Client: I'd like to start with the surface of the target that the binder covers. What does it look like?

Consultant: The target is a DUF1871 domain-containing protein from Eubacteriales. The covered patch mixes acidic side chains with a few greasy ones, plus a loop containing glycine, alanine and proline. One caution covers everything I say: the structures and the verdicts alike come from computation, not from any measurement of binding, so whether any of these designs really binds is unknown.

Client: Here are the two chains I'm starting from, each numbered from its first residue.
Target: MDDRYFRIVDRCLLDWDVMQLFPGAPQDEYEAEAYAIAARLPDCRCESDVQQCLYEVFAAAFGELAPERDACKKTAERIWAEIKA
Starting binder: SEEERRRVKFMQRVLRVLKRLLIQIAEKDPGAKKAAEILKTEEMHEAINSVESAEDFMRVLKKIIAVAKENGISEEKLEKPLAALRPMIDQFAQ
Which binder residues make the contacts?

Consultant: Mostly helix 1. The binder's Arg5, Lys9, Arg13 and Arg16 form salt bridges with acidic target residues: Asp28 for the first two, Glu29 and Glu33 for Arg13, and Glu29 for Arg16. Further along, the binder's Arg20 and Gln24 meet the target's Gln20, and its Leu21 rests against the target's Leu65. Helix 3 reaches the target's Gly24 through His45 and Asn49. Helix 5 lays Ala84, Leu85 and Met88 along the target's Glu64, Leu65 and Phe62.

Client: The first variant carries p.His45Asn and p.Glu46Arg. Is the pair likely to hurt the interaction with the target?

Consultant: His45 sits against the target's Gly24, while Glu46 has no steady contact. No, the pair is predicted to help, and both substitutions are carried forward. Asn45 still rests on Gly24 and Arg46 touches nothing steadily, so the contacts don't explain the gain, nor can it be assigned to either residue.

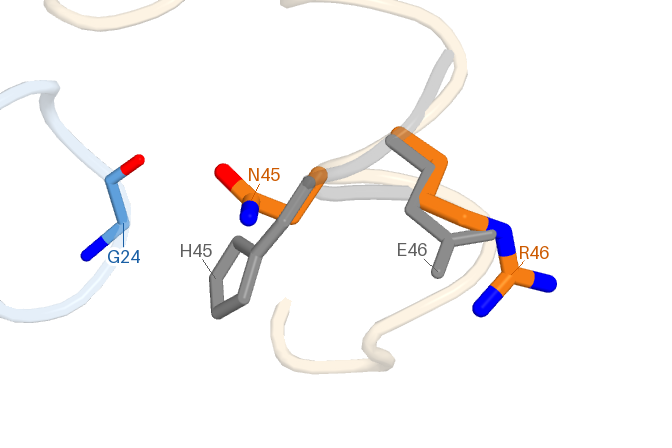
p.His45Asn and p.Glu46Arg in close-up, with the old side chains gray, the new ones orange and the target's Gly24 blue. The close-ups each come from a single predicted structure, whose polar contacts are dashed; the discussion ignores those that don't recur across predictions.

Client: Next, p.Met58Glu in helix 4, p.Leu78Ile and p.Pro81Ala in helix 5, and p.Ala93Arg in the loop near the end. What do they do to binding?

Consultant: None of the four old residues has a steady target contact. Together the substitutions are predicted to enhance binding, so all four join the best design so far. The new residues don't touch the target either. Elsewhere, the binder's Val17 now meets the target's Phe62 and its Pro87 meets Glu64. An indirect effect through the binder's own fold is possible, since proline fits poorly inside a helix, but nothing here isolates p.Pro81Ala.

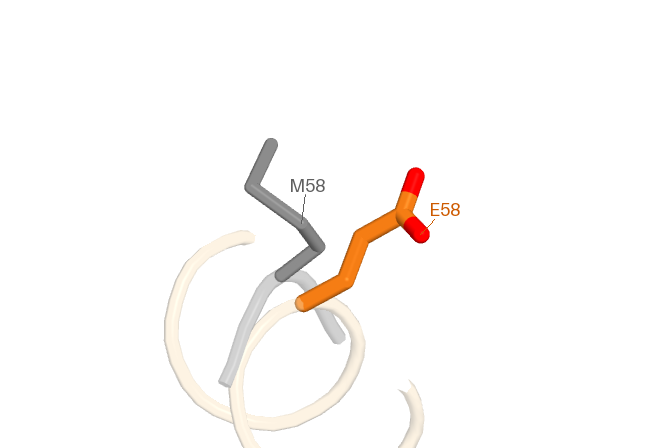
p.Met58Glu in close-up, with no target residue near enough to be drawn.

Client: How is the favourability of binding affected by p.Ile65Val in helix 4 with p.Lys77Glu in helix 5?

Consultant: Both positions lie away from the target, without steady contacts. Favourability is predicted to be essentially unaffected, so the best design so far stays as it was. Val65 and Glu77 make no steady contact either, which fits the flat result.

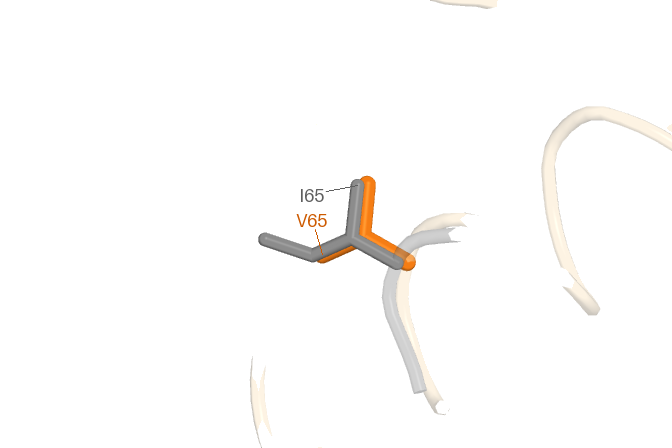
p.Ile65Val in close-up, with no target residue near enough to be drawn.

Client: Now p.Ile65Val again, this time with p.Phe10Leu in helix 1. How does that variant fare against the best design so far?

Consultant: Phe10, like Ile65, has no steady contact with the target. The variant is predicted to fare about equally, and neither substitution is kept. Leu10 and Val65 stay clear of the target. The model does lose Val17's contact with the target's Phe62 and Pro87's with Glu64, which suggests that neither is decisive.

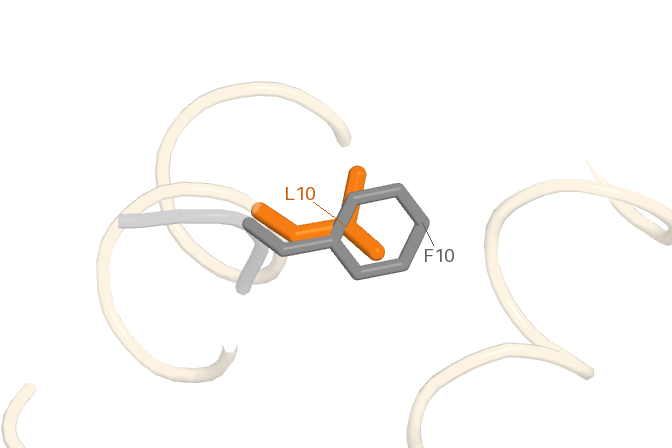
p.Phe10Leu in close-up, with no target residue near enough to be drawn.

Client: Does p.Ala54Leu, combined with p.Ile65Val, make the binder stick better?

Consultant: Ala54 is also in helix 4, and neither old residue holds a steady target contact. No, predicted binding stays roughly where it was, and the best design so far is unchanged. Leu54 is larger but still doesn't reach the target, so a small effect is unsurprising.

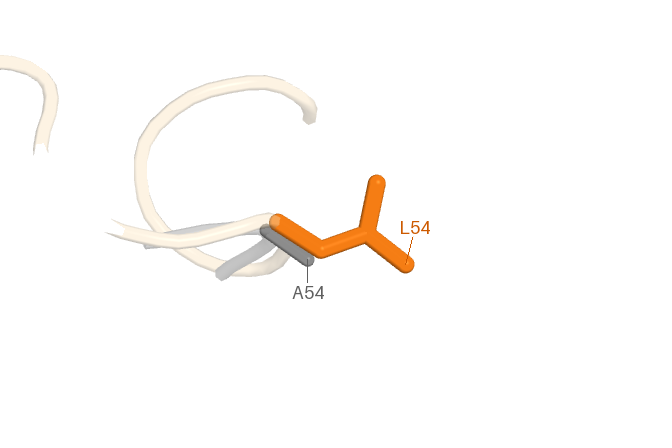
p.Ala54Leu in close-up, with no target residue near enough to be drawn.

Client: Here is one at the interface: p.Arg13Tyr, p.Leu21His, p.Asn45Ser and p.Gln91Asn. Is it likely to hurt the interaction?

Consultant: Arg13 pairs with the target's Glu29 and Glu33, hydrogen-bonds to the backbone of Glu29 and lies against Phe62. Leu21 covers the target's Leu65, Asn45 touches Gly24, and Gln91, in helix 5, touches Ala60. Yes, the variant is predicted to be far worse, and it is dropped. The model no longer places the binder with confidence, so new contacts can't be read. A likely contributor is that tyrosine lacks the positive charge those two glutamates face, though four changes came together.

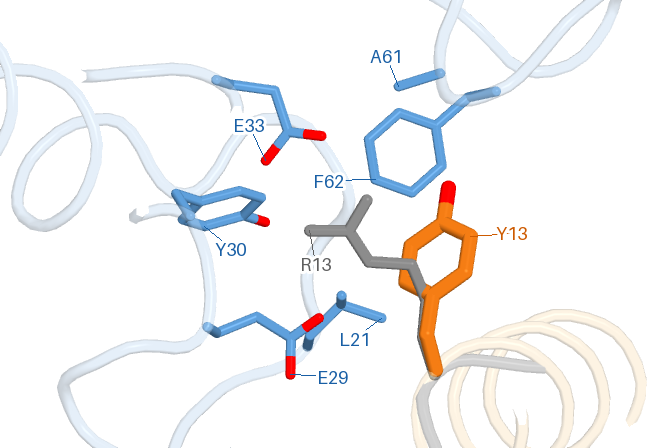
p.Arg13Tyr laid onto the earlier design's pose, with the target's Leu21, Glu29, Tyr30, Glu33, Ala61 and Phe62.

Client: What do p.Phe10Arg, p.Gln24Glu, p.Asn45His and p.Ile65Lys do to binding?

Consultant: Phe10 and Ile65 are off the interface, Gln24 only grazes the target's Gln20, and Asn45 rests on Gly24. The set is predicted to leave binding about unchanged, so the best design so far stands. Glu24 still grazes Gln20 and His45 sits on Gly24 just as asparagine did, while Arg10 and Lys65 touch nothing steadily. Pro87's contact with the target's Glu64 goes, at no clear cost. Histidine and asparagine both seem tolerated at 45, presumably because either can rest on a small glycine.

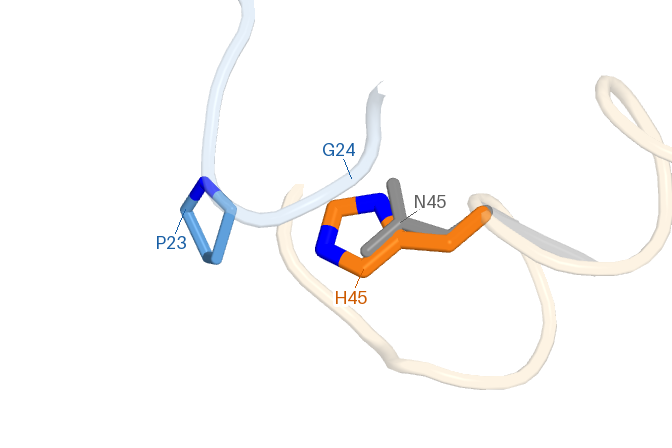
p.Asn45His in close-up, with the target's Pro23 and Gly24.

Client: How is favourability affected by p.Arg20His, p.Asn45Glu and p.Leu85Arg?

Consultant: Arg20 lies along the target's Gln20, Asn45 along Gly24, and Leu85, in helix 5, lightly brushes Leu65. Favourability is predicted to drop sharply, and the variant is set aside. There is no trustworthy placement from which to read replacement contacts. Putting a charged arginine where a greasy leucine neared the target's Leu65 may contribute, but the three effects can't be separated.

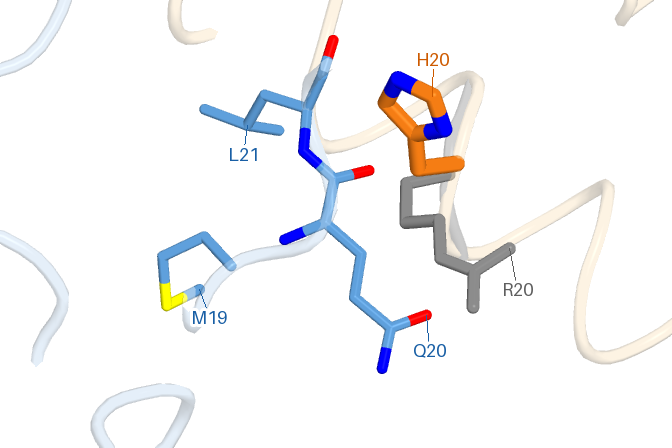
p.Arg20His laid onto the earlier design's pose, with the target's Met19, Gln20 and Leu21.

Client: And p.Arg16Lys, p.Val17Asp and p.Leu21Lys, all in helix 1: how does that variant fare?

Consultant: Arg16 pairs with the target's Glu29 and covers Ala25 and Pro26. Val17 meets Phe62, and Leu21 meets Leu65. It is predicted to fare much worse than the best design so far, which remains in place. The new pose is too uncertain to interpret. Lysine keeps the positive charge at 16, so the likelier trouble is charge replacing greasy side chains at 17 and 21, though that remains an inference.

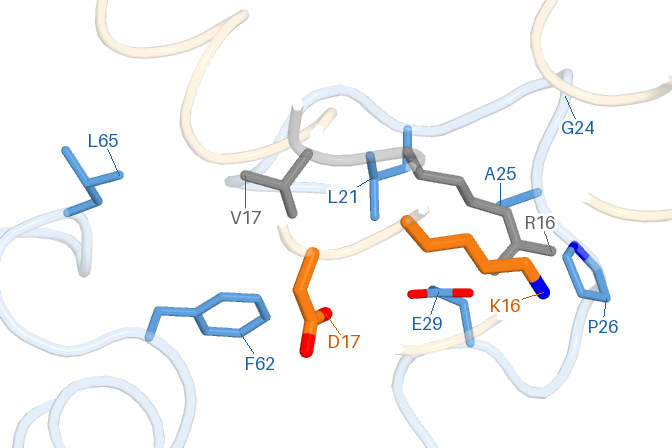
p.Arg16Lys and p.Val17Asp in close-up, with the target's Leu21, Gly24, Ala25, Pro26, Glu29, Phe62 and Leu65.

Client: Do p.Arg20Leu, p.Ala84Trp, p.Met88Val and p.Gln91Trp make the binder stick better?

Consultant: Arg20 touches the target's Gln20. In helix 5, Ala84 touches Leu65, Met88 touches Phe62 and Gln91 touches Ala60. No, binding is predicted to become far worse, and none of the four is kept. The model can't say with confidence where the new side chains go. Two bulky tryptophans probably don't fit where smaller residues lay against the target, but no single change is isolated.

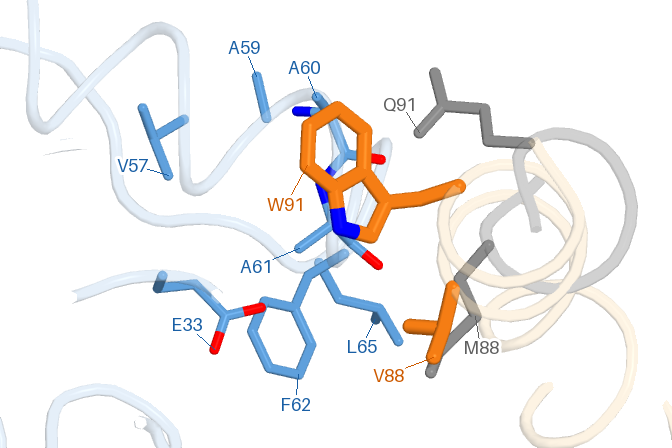
p.Gln91Trp and p.Met88Val laid onto the earlier design's pose, with the target's Glu33, Val57, Ala59, Ala60, Ala61, Phe62 and Leu65.

Client: Is p.Arg5Lys with p.Arg13Val likely to hurt the interaction?

Consultant: In the best design so far, Arg5 pairs with the target's Asp28 and Glu31. Arg13 pairs with Glu29 and Glu33, bonds to the backbone of Glu29 and covers Phe62. Yes, a large loss is predicted, and the best design so far is retained. Again, no reliable pose emerges. Since lysine preserves the charge at 5 and valine removes it at 13, position 13 is the stronger suspect, but not a proven one.

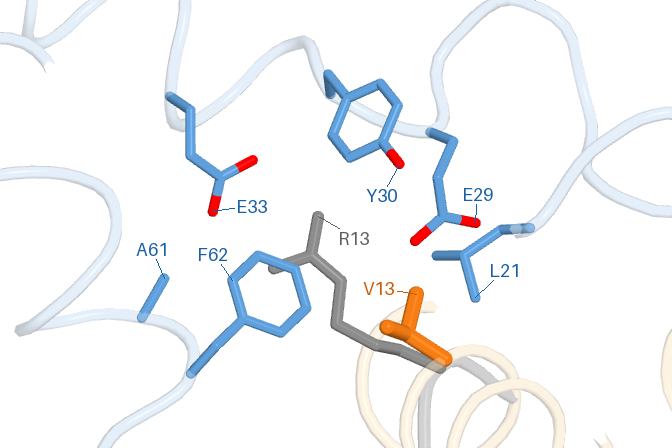
p.Arg13Val laid onto the earlier design's pose, with the target's Leu21, Glu29, Tyr30, Glu33, Ala61 and Phe62.

Client: What do p.Lys9Leu, p.Gln24Lys and p.Gln91Asn do to binding?

Consultant: Lys9 forms a salt bridge with the target's Asp28, Gln24 grazes Gln20, and Gln91 lies on Ala60. Binding is predicted to be severely impaired, so the variant goes no further. Here the contacts can be read: Leu9 has no steady one, Lys24 still grazes Gln20, and Asn91 lightly meets Ala59 and Ala60. Losing the charge pair with Asp28 is the clearest change and a plausible cause, though not an isolated one.

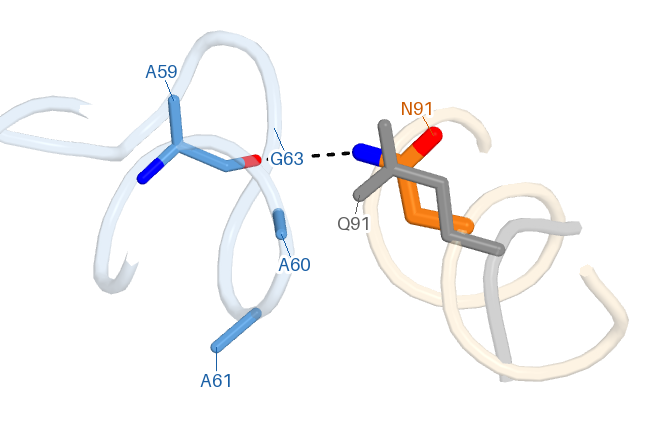
p.Gln91Asn in close-up, with the target's Ala59, Ala60, Ala61 and Gly63.

Client: How is favourability affected by p.Phe10Leu, p.Arg20Gln and p.Ala54Leu?

Consultant: Phe10 and Ala54 have no steady target contact, while Arg20 lies against the target's Gln20. Favourability is predicted to go up, and all three substitutions are carried forward. Gln20 of the binder still lies against Gln20 of the target and now hydrogen-bonds to it. Val17 meets the target's Leu21, Ala84 gains Glu64 and Leu85 settles on Leu65, while Arg5 loses Asp28 and Pro87 loses Glu64. The match of two polar amides may help. The other two substitutions showed no clear gain when each was paired with p.Ile65Val, but the combination leaves the credit unsettled.

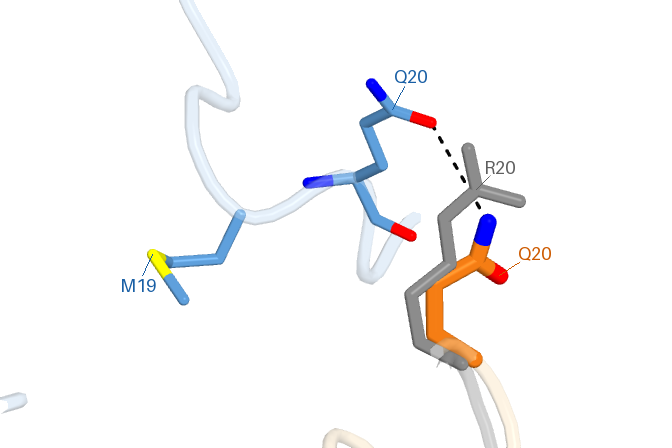
p.Arg20Gln in close-up, with the target's Met19 and Gln20.

Client: On that new background, how does the variant with p.Arg16Tyr, p.Asn45Asp and p.Ala84Pro fare?

Consultant: Arg16 pairs with the target's Glu29 and covers Ala25 and Pro26, Asn45 rests on Gly24, and Ala84 touches Glu64 and Leu65. It is predicted to fare far worse than the best design so far, which doesn't change. The binder's placement becomes too doubtful to list contacts. Proline tends to disrupt a helix, so p.Ala84Pro may be part of the problem, alongside the other two.

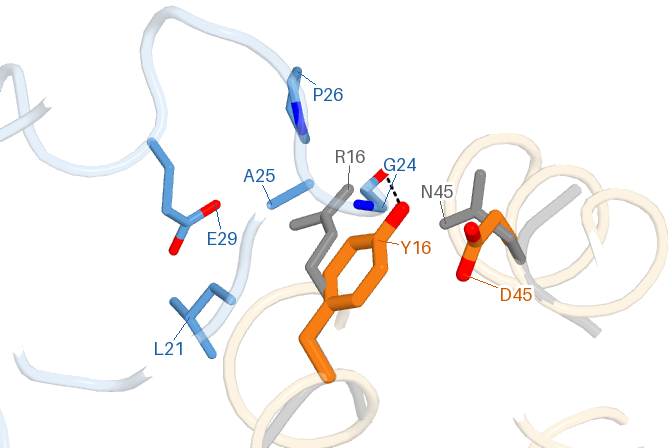
p.Arg16Tyr and p.Asn45Asp in close-up, with the target's Leu21, Gly24, Ala25, Pro26 and Glu29.

Client: Does the set p.Arg13Asn, p.Gln24Glu and p.Asn45Lys make the binder stick better?

Consultant: Arg13 holds the target's Glu29 and Glu33 and covers Phe62, Gln24 hydrogen-bonds to Gln20, and Asn45 rests on Gly24. No, binding is predicted to be much worse, and the set is discarded. No new contact can be assigned with confidence. Asparagine is polar but uncharged, so it can't replace arginine's salt bridges, which may explain part of the loss.

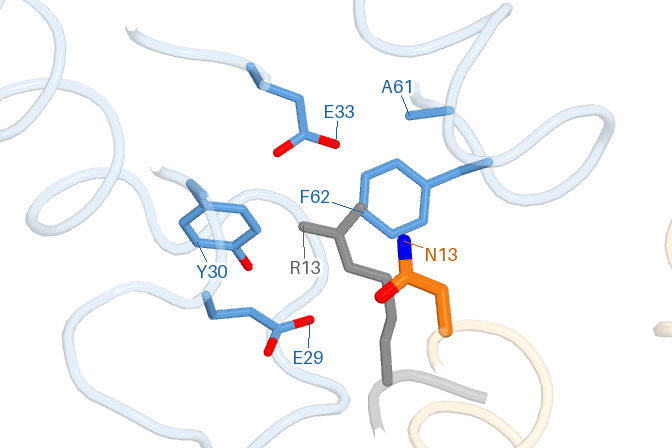
p.Arg13Asn in close-up, with the target's Glu29, Tyr30, Glu33, Ala61 and Phe62.

Client: Is p.Arg13Glu, with p.Val17Ala and p.Ala84Arg, likely to hurt the interaction?

Consultant: Arg13 has the same acidic partners as before, Val17 touches the target's Leu21, and Ala84 touches Glu64 and Leu65. Yes, the predicted harm is large, and the best design so far stays. The modelled interface is no longer dependable. Glutamate at 13 would set negative charge against the target's Glu29 and Glu33, a likely source of repulsion, though the other two changes may also matter.

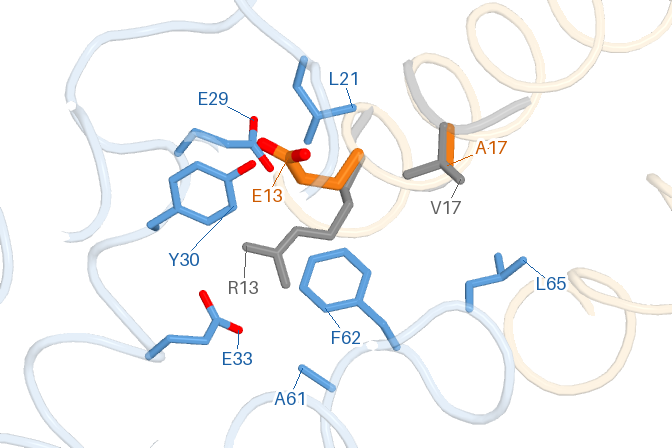
p.Arg13Glu and p.Val17Ala laid onto the earlier design's pose, with the target's Leu21, Glu29, Tyr30, Glu33, Ala61, Phe62 and Leu65.

Client: What do p.Lys9Tyr, p.Arg16Phe, p.Asn45Ser and p.Leu85Glu do to binding?

Consultant: Lys9 pairs with the target's Asp28, and Arg16 pairs with Glu29 while covering Ala25 and Pro26. Asn45 rests on Gly24 and Leu85 on Leu65. The variant is predicted to impair binding badly, so nothing is carried forward. Its contacts can't be read with confidence. Two positive charges facing acidic residues disappear at once, which probably contributes, but the four effects are entangled.

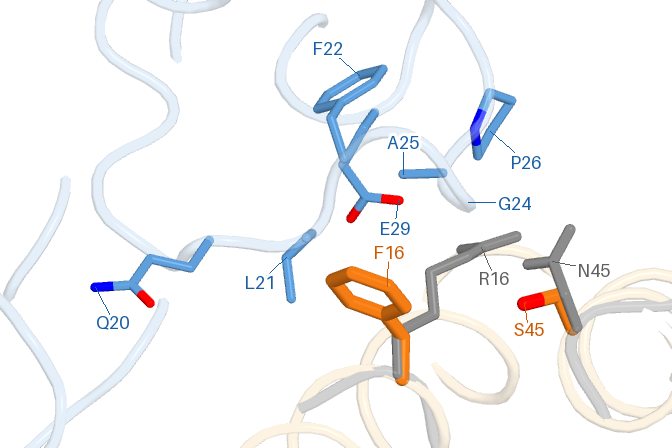
p.Arg16Phe and p.Asn45Ser laid onto the earlier design's pose, with the target's Gln20, Leu21, Phe22, Gly24, Ala25, Pro26 and Glu29.

Client: How is favourability affected by p.Lys9Tyr, p.Arg13Ser, p.Gln20Glu and p.Ala84Gly?

Consultant: Lys9 pairs with the target's Asp28, and Arg13 with Glu29 and Glu33. The binder's Gln20 bonds to the target's Gln20, and Ala84 touches Glu64 and Leu65. Favourability is predicted to fall steeply, leaving the best design so far in place. The model offers no firm replacement contacts. Removing positive charge at 9 and 13 probably weakens the attraction to this acidic patch, without excluding the other changes.

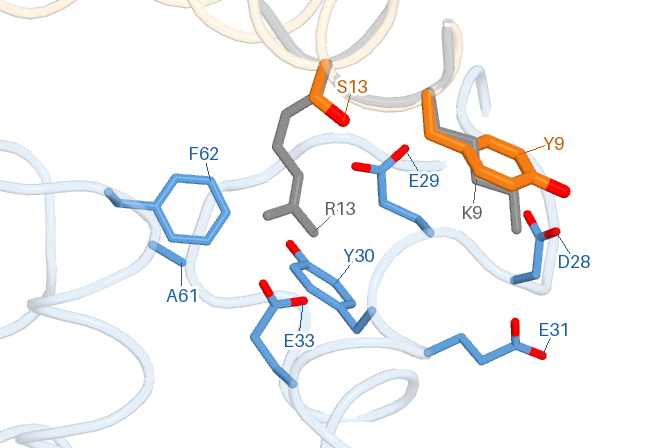
p.Arg13Ser and p.Lys9Tyr laid onto the earlier design's pose, with the target's Asp28, Glu29, Tyr30, Glu31, Glu33, Ala61 and Phe62.

Client: So which design comes out on top overall?

Consultant: The one that gained p.Phe10Leu, p.Arg20Gln and p.Ala54Leu, on top of the six substitutions accepted earlier. It is predicted to be far better than the starting design, with a confidently modelled interface.
Best binder overall: SEEERRRVKLMQRVLRVLKQLLIQIAEKDPGAKKAAEILKTEEMNRAINSVESLEDFERVLKKIIAVAKENGISEEKIEKALAALRPMIDQFRQ

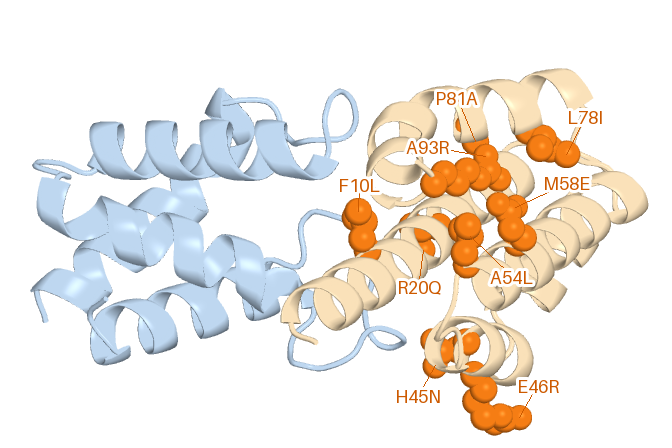
The whole final complex, with the target pale blue, the binder pale orange and the side chains that differ from the start as orange spheres.

Client: What, then, does this target want from a binder?

Consultant: The predictions favor positive charge on helix 1 facing the acidic patch. Arginine at 13 has the strongest case: tyrosine, valine, asparagine, glutamate and serine all came with large predicted losses, though always in company. Keep lysine at 9 and arginine at 16 too; lysine at 16 was never tested alone. Arg5 looks less essential, since its salt bridge vanished in the best design.

Beside the charges, keep modest greasy residues at 17, 21 and 85, and small alanine at 84. Charged side chains at these positions, and tryptophan, proline or glycine at 84, appeared only in variants predicted to be far worse. At 20, glutamine is the favored choice, matching the target's own Gln20. At 24, glutamine is a sound default, and glutamate was tolerated once. At 45, asparagine and histidine both look acceptable against Gly24; serine and charged residues there remain unresolved. Asn49, which bonds to the backbone of Gly24, was never varied, so keeping it is simply prudent.

Away from the interface there is more freedom, as position 65 shows, yet substitutions there can still accompany a predicted gain. Above all, avoid stripping or reversing the positive charges that face Asp28, Glu29 and Glu33.